# A nanobody against a thioredoxin-like protein

The target is a thioredoxin-like fold domain-containing protein from Burkholderiales, possibly one domain of it.

Target sequence: MTTSALAARPAATLPVPASLPEYARAATARGEPLVVMVTLAGCAFCEVVRGHYLEPMLQRGEVVAVQLDMRDRRTPVQDWQGRPSTGYELARAWRVRVAPTLLFLDERGRELAERLEGMGVADFYGPYLEQRLAQARAQLRSRR

Starting nanobody: EVQLVESGGGLVQAGGSLRLSCVASGIDVSKQNLAWYRQPPGNERDWVATIMGDSTSYADSVKGRFTVSRDNAKNTLYLQMNSLEPEDTATYYCWDLNTDIWGQGTLVTVSS

This is the structural model for those sequences.
Amino acid sequence: MTTSALAARPAATLPVPASLPEYARAATARGEPLVVMVTLAGCAFCEVVRGHYLEPMLQRGEVVAVQLDMRDRRTPVQDWQGRPSTGYELARAWRVRVAPTLLFLDERGRELAERLEGMGVADFYGPYLEQRLAQARAQLRSRR
Amino acid sequence: EVQLVESGGGLVQAGGSLRLSCVASGIDVSKQNLAWYRQPPGNERDWVATIMGDSTSYADSVKGRFTVSRDNAKNTLYLQMNSLEPEDTATYYCWDLNTDIWGQGTLVTVSS
Repeated sequence: MTTSALAARPAATLPVPASLPEYARAATARGEPLVVMVTLAGCAFCEVVRGHYLEPMLQRGEVVAVQLDMRDRRTPVQDWQGRPSTGYELARAWRVRVAPTLLFLDERGRELAERLEGMGVADFYGPYLEQRLAQARAQLRSRR
Repeated sequence: EVQLVESGGGLVQAGGSLRLSCVASGIDVSKQNLAWYRQPPGNERDWVATIMGDSTSYADSVKGRFTVSRDNAKNTLYLQMNSLEPEDTATYYCWDLNTDIWGQGTLVTVSS
């Protein structure tokens, strides 16, 4: 197989979760954080984060990741209290001001590592992402 | 359109074995993070097992008795359940974490 013959890759996507607690439990049961990408439509750097970093890692089984649009007021998402919420309401509750923002959460929605916000880390996004994942994994192991 | 269909549930005596199947369409099982959950009658849904890449993990209550695996040629996720106990009685669901799609479930009843 020649690498030059690879088809154009489909547009990257992450699941939009019906339940944050279910995803967070699935992730932490394996010693992994739940990675929540807070995103916006039309955000070019969001597409970079999703397409170059998160979606390939998801496809390889290296992360548990979901996305929420910070302007979505309609799509229901179950929050940590079992109540219906939305990406808009959750982003406000997390005080997320910029897209993309990556949160690294435990099974109760607590942050296991410093979030990654916006384009401020664009030049070193890969290394910062790997550092945050390592920190989150270590936190989960130390709690056992 | 992603669809997951569980099968293989039924009535079995304690100490027995069953293999559950989750046949997928619209996704490639080899590329998904997949899990088995179960819901005992009148109770909340409990995690059973997860397969992510080549790694598997299990709830303490099933470790050593249950094995999760994939058959990529059949696009199917399996749960091999051995040494079944009455406490394993539940409806078993497969879940694709990459798409957030659940199957409809298959009932397992373990009698003493």

The site spans a helix bearing the target's Glu22, Tyr23, Ala26 and Arg30, a second stretch from Leu58 to Val64, and a loop around Ala18. All structures and binding effects here come from computation, not experiment.

Numbering is sequential along each chain, not by an antibody scheme. Swapped residues belong to the binder, and their contact partners to the target. Each mutant is built on, and compared with, the best design so far.

## The CDR2 loop

Would swapping methionine 52 to tyrosine make a stronger or weaker candidate?

Result: Weaker, by prediction. Met52 rests against Arg30, Gly61 and Val64, but the mutant finds no convincing pose. A rigid ring may fit worse here than a flexible chain.

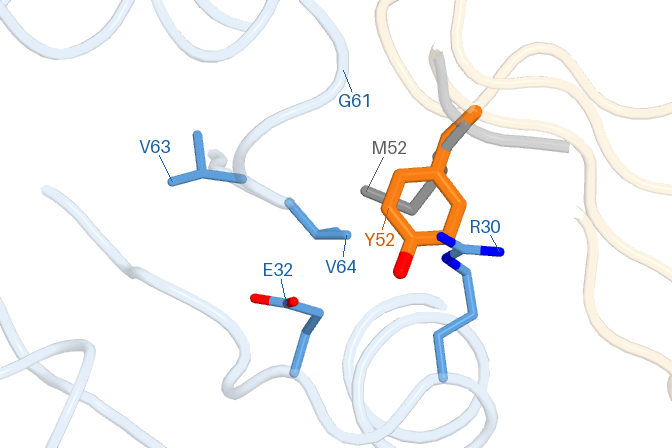
Methionine 52 to tyrosine, overlaid on the earlier pose near Arg30, Gly61 and Val64, with the old side chain gray, the new orange and target residues blue. Throughout, dashed lines are the polar contacts of just the one model drawn; the discussion ignores those that don't recur across predictions.

Do serine 55 to aspartate and serine 57 to threonine affect binding at all?

Result: Yes, they greatly strengthen predicted binding, and both are kept. Both serines hydrogen-bond to Arg30, Ser55 through its backbone. Now Asp55 forms a salt bridge with that arginine while Thr57 lies against it. Charge pairing plausibly helps, though neither swap is tested alone.

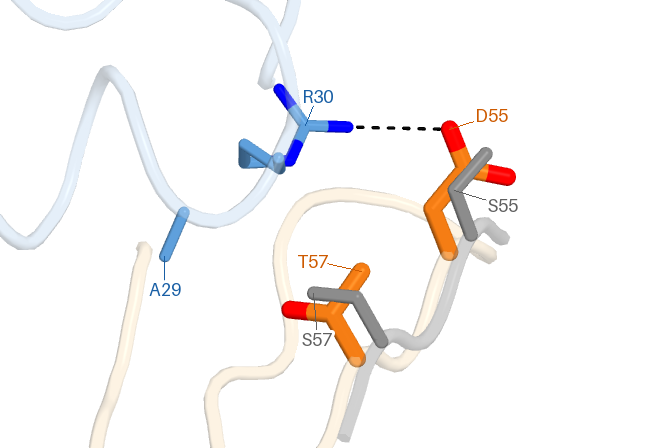
Serine 55 to aspartate and serine 57 to threonine, beside Ala29 and Arg30.

## Across the three loops

Is aspartate 28 to isoleucine with leucine 97 to methionine an upgrade?

Result: Yes, a predicted upgrade, and both carry forward. Position 28 in CDR1 makes no lasting contact either way. In CDR3, Met97 keeps leucine's backbone hydrogen bond and packing with Tyr23 and also reaches Val64, perhaps through its extra length. The binder's Tyr37 and Trp102 gain contacts with Glu22, while its Trp95 leaves Ala26. Credit cannot be divided between the swaps.

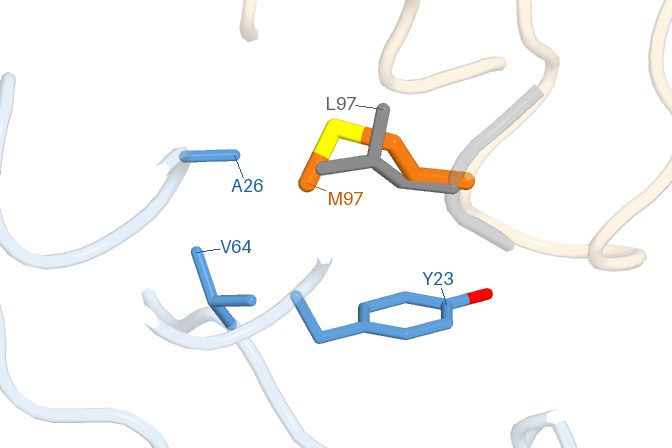
Leucine 97 to methionine, with Tyr23, Ala26 and Val64.

True or false: aspartate 55 to tryptophan with threonine 57 to tryptophan changes binding very little.

Result: False; predicted binding deteriorates sharply. No reliable pose remains. Two bulky rings replace the salt bridge and snug contact with Arg30, and may crowd it.

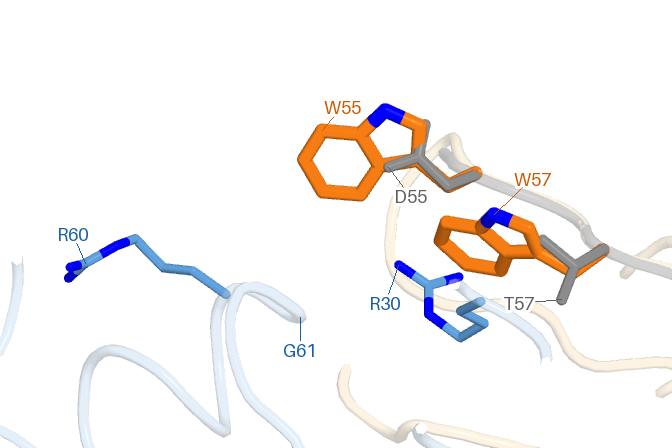
Aspartate 55 and threonine 57 to tryptophan, overlaid on the earlier pose near Arg30.

Would you expect tryptophan 95 to isoleucine with methionine 97 to valine to destabilise the complex?

Result: Yes, it is likely much less stable. The original CDR3 pair covers Glu22, Tyr23 and Val64, whereas the mutant cannot be placed with confidence. Smaller, branched side chains probably leave this patch underfilled.

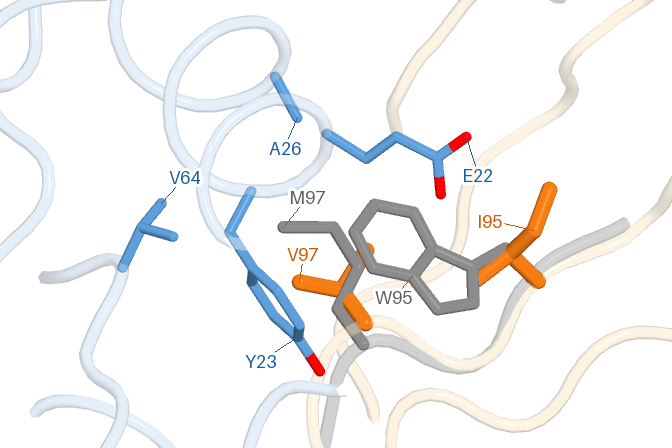
Tryptophan 95 to isoleucine and methionine 97 to valine, overlaid near Glu22, Tyr23 and Val64.

Does asparagine 33 to arginine with aspartate 100 to serine give a poorer binder?

Result: Yes, far poorer in the model. Asn33 in CDR1 hydrogen-bonds to Leu58's backbone; Asp100 in CDR3 bonds to Ala18's backbone and leans on Tyr23. The mutant's pose is uncertain. Arginine may be too long, serine too short, or both.

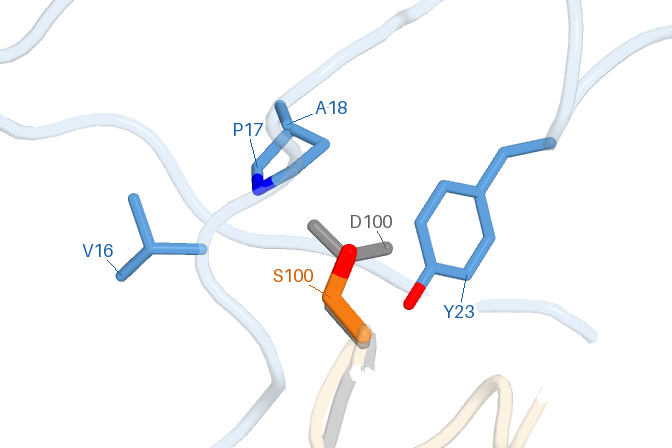
Aspartate 100 to serine, overlaid near Ala18 and Tyr23.

Would asparagine 33 to tyrosine with methionine 52 to arginine make a stronger or weaker candidate?

Result: Much weaker, the prediction suggests. No clear pose emerges. Tyrosine may crowd the backbone that Asn33 bonds to, and arginine would put positive charge where Met52 meets Arg30.

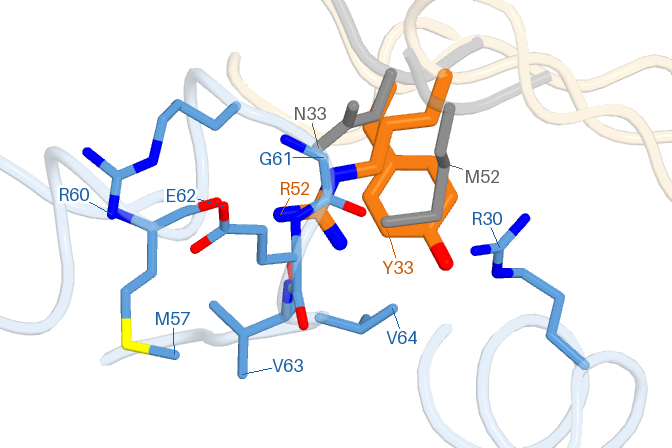
Asparagine 33 to tyrosine and methionine 52 to arginine, overlaid near Arg30, Gly61 and Val64.

## Polar contacts of the loops

Does asparagine 33 to aspartate do anything to binding?

Result: Yes, it severely weakens predicted binding. The bond to Leu58's backbone gives way to an unresolved pose. Aspartate matches asparagine in size but is charged and lacks its hydrogen-bond donor, so chemistry seems to matter beyond shape.

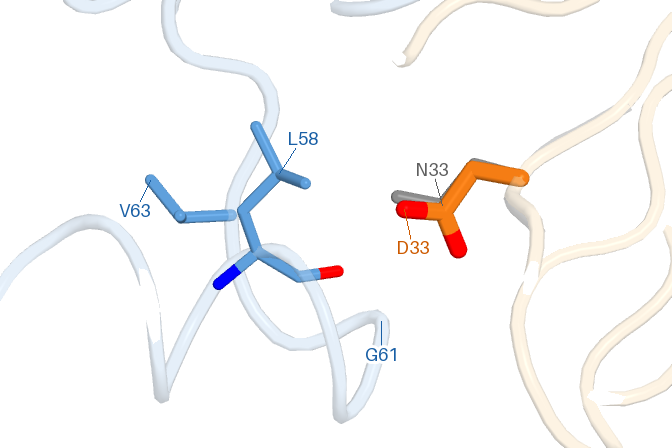
Asparagine 33 to aspartate, overlaid near Leu58, Gly61 and Val63.

Is aspartate 100 to valine an upgrade?

Result: No, a steep predicted downgrade. Valine's side chain cannot replace the hydrogen bond to Ala18, and the mutant has no dependable pose. This position appears to need a polar group.

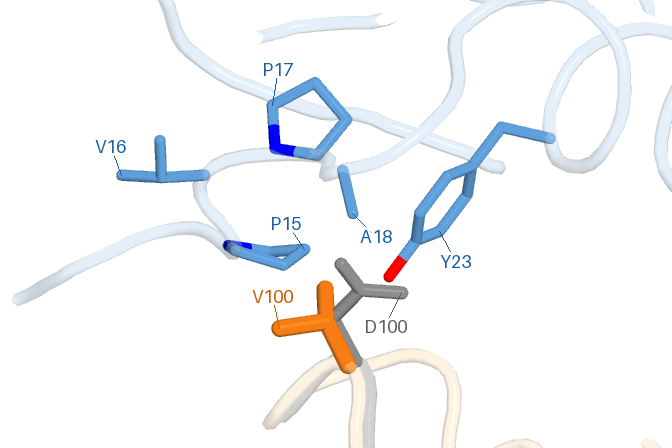
Aspartate 100 to valine, overlaid near Ala18 and Tyr23.

True or false: tryptophan 95 to alanine with aspartate 100 to glutamate changes binding very little.

Result: False; modelled binding falls steeply. The nanobody adopts a different pose. Rather than meeting Ala18, Glu22 and Tyr23, both positions touch Phe124, and Glu100 also touches Val121. Losing the large ring, lengthening the acid, or both may undo the original fit.

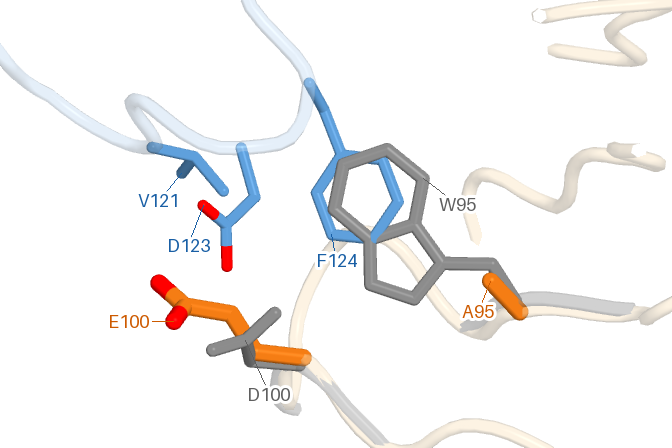
Tryptophan 95 to alanine and aspartate 100 to glutamate near Val121 and Phe124, with the earlier binder overlaid on the mutant's pose.

Would you expect threonine 57 to alanine with aspartate 100 to phenylalanine to destabilise the complex?

Result: Yes, probably severely. No credible pose is found. Alanine offers Arg30 less surface than threonine, and phenylalanine's side chain cannot hydrogen-bond to Ala18.

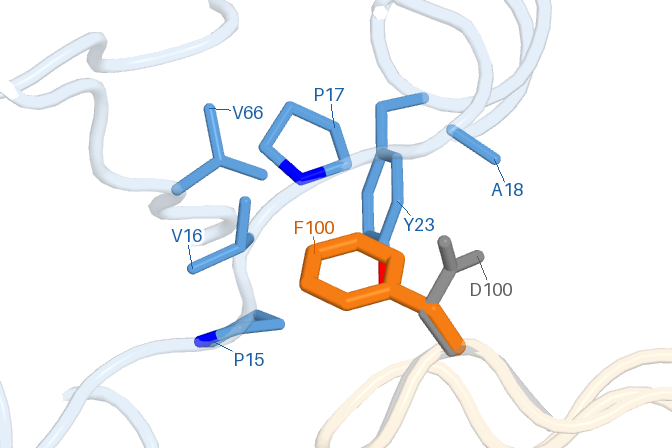
Aspartate 100 to phenylalanine, overlaid near Ala18 and Tyr23.

Does glutamine 32 to asparagine with threonine 57 to asparagine give a poorer binder?

Result: Yes, a far poorer one by computation. The pose becomes uncertain. Thr57's fit against Arg30 may be lost, although Gln32, which has no persistent target contact, could matter by shaping CDR1.

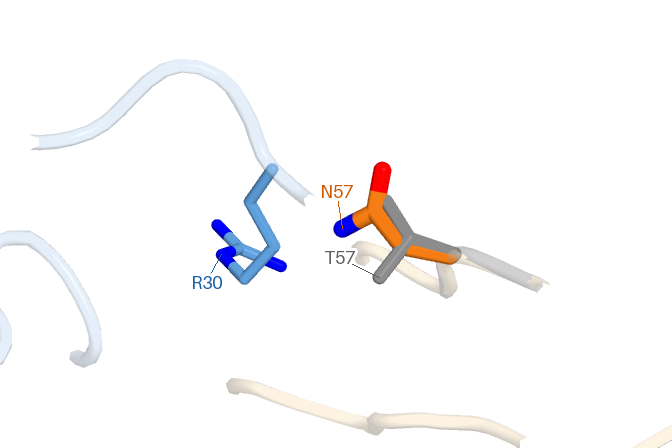
Threonine 57 to asparagine, overlaid near Arg30.

Would asparagine 33 to lysine make a stronger or weaker candidate?

Result: Far weaker, as modelled. Lysine can donate hydrogen bonds, yet no firm pose replaces the one bonded to Leu58. Taken with aspartate, this suggests that position 33 needs a short, neutral donor.

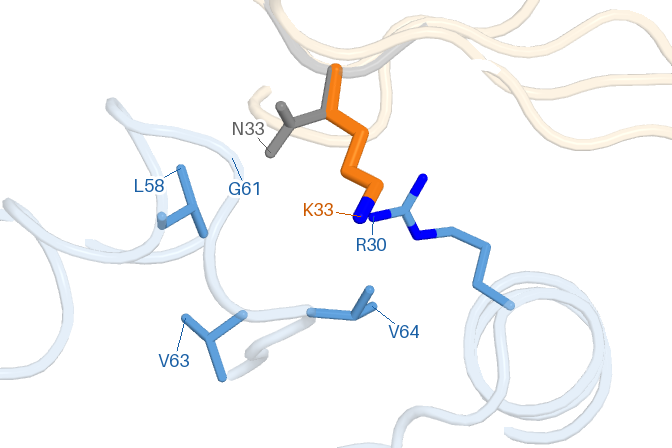
Asparagine 33 to lysine, overlaid near Leu58, Gly61 and Val63.

Do asparagine 98 to aspartate and aspartate 100 to tyrosine affect binding at all?

Result: Yes, predicted binding weakens greatly. The mutant lacks a trustworthy pose. The first swap puts charge where Asn98 touches nonpolar Leu58; the second puts a large ring where Asp100 bonds to Ala18. Either could be responsible.

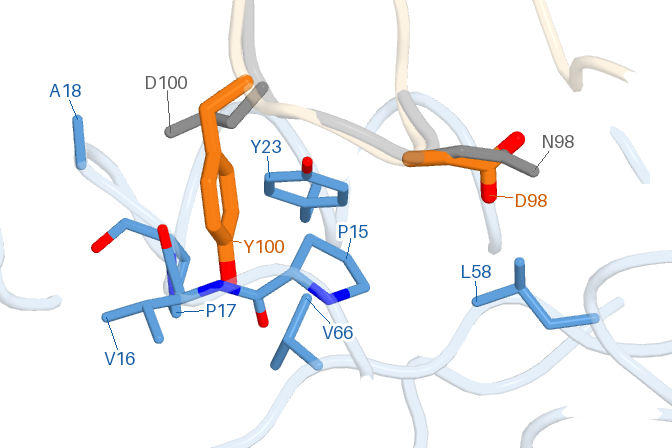
Asparagine 98 to aspartate and aspartate 100 to tyrosine, overlaid near Leu58, Ala18 and Tyr23.

## CDR2 and CDR3 along the target's helix

Is threonine 57 to glutamate an upgrade?

Result: No, a large predicted downgrade. Glutamate lies against Arg30 as threonine does, and forms no salt bridge despite its charge. The contacts do not explain the drop.

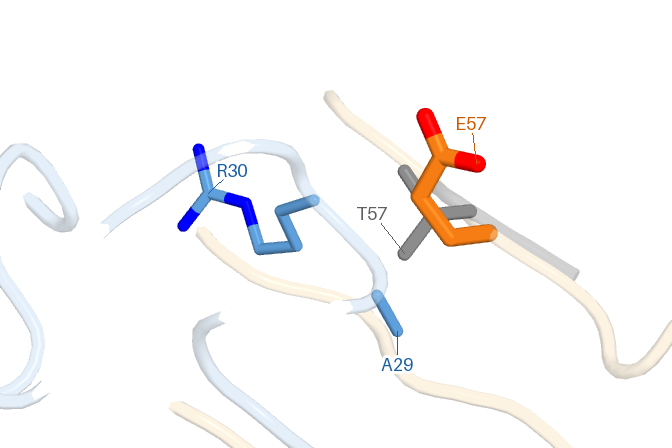
Threonine 57 to glutamate, beside Ala29 and Arg30.

True or false: glycine 53 to proline changes binding very little.

Result: False; computed binding deteriorates greatly. Gly53 grazes Arg60 and Gly61, proline only Gly61, and the binder's neighbouring Met52 loses Val64. Proline's restricted backbone may distort CDR2.

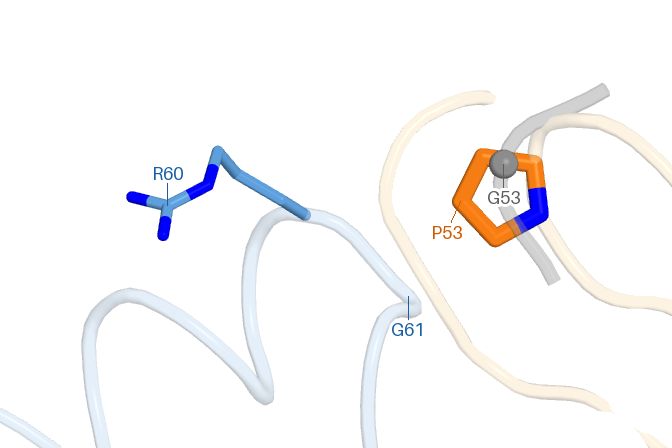
Glycine 53 to proline, beside Arg60 and Gly61.

Would you expect threonine 50 to isoleucine to destabilise the complex?

Result: No, it is likely much more stable, and the swap is kept. Thr50 in CDR2 touches only Arg30; isoleucine also reaches Ala26, and its larger nonpolar surface probably fits the helix better. Elsewhere on the binder, Trp47 gains Arg25, Met52 gains Val63, and Asn33 shifts its hydrogen bond from Leu58's backbone to Val63's. Tyr37 loses its bond to Glu22, and Thr57 its packing against Arg30.

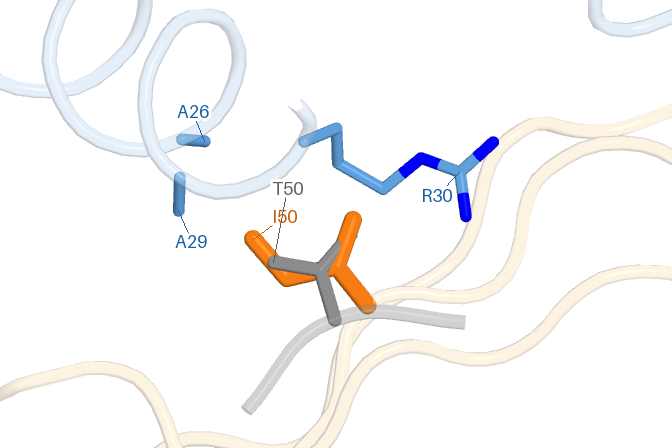
Threonine 50 to isoleucine, with Ala26, Ala29 and Arg30.

Does isoleucine 28 to leucine with aspartate 100 to asparagine give a poorer binder?

Result: No, a roughly equivalent one by prediction, so neither swap is adopted. Position 28 still has no lasting contact. Asn100 stays against Tyr23 and bonds to Val16's backbone instead of Ala18's, while the binder's Trp95 loses Glu22. A polar group of aspartate's size seems sufficient here, even uncharged.

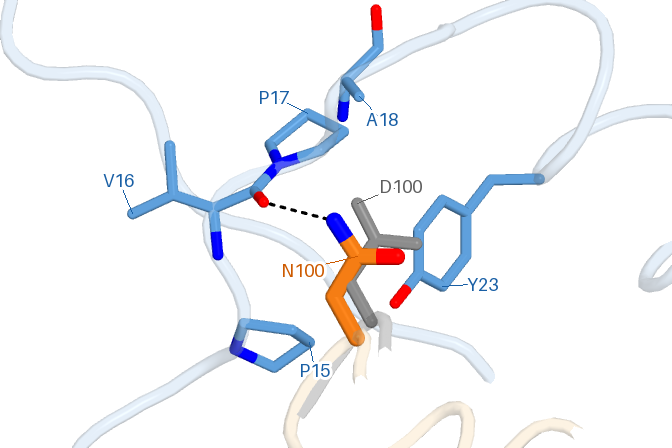
Aspartate 100 to asparagine, with Val16, Ala18 and Tyr23.

## What the target wants

The best design overall carries Ile28, Ile50, Asp55, Thr57 and Met97. Its modelled interface is confident, and it is predicted to bind far better than the starting nanobody.

Final sequence: EVQLVESGGGLVQAGGSLRLSCVASGIIVSKQNLAWYRQPPGNERDWVAIIMGDDTTYADSVKGRFTVSRDNAKNTLYLQMNSLEPEDTATYYCWDMNTDIWGQGTLVTVSS

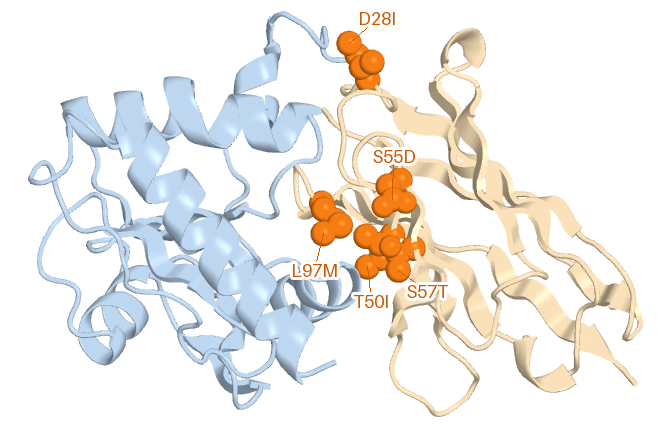
The final complex, with the target pale blue, the binder pale orange and side chains that differ from the start as orange spheres.

The predictions favor nonpolar coverage of the target's helix and nearby valines: isoleucine at binder position 50, flexible methionines at 52 and 97, and tryptophan at 95. Around the target's Arg30 they favor aspartate at 55 and threonine at 57; in the final model both hydrogen-bond to it, Asp55 through its backbone. The binder's untested framework residues Arg45 and Asp46 form salt bridges with the target's Glu22 and Arg25.

They also favor short polar side chains that reach the target's backbone: asparagine at binder position 33, and aspartate or asparagine at 100. They argue against charge at 33, tyrosine at 52, proline at 53, glutamate at 57 and valine at 100. On the looser evidence of paired swaps, they also discourage bulky rings at 33, 55, 57 and 100, and smaller side chains at 95 and 97.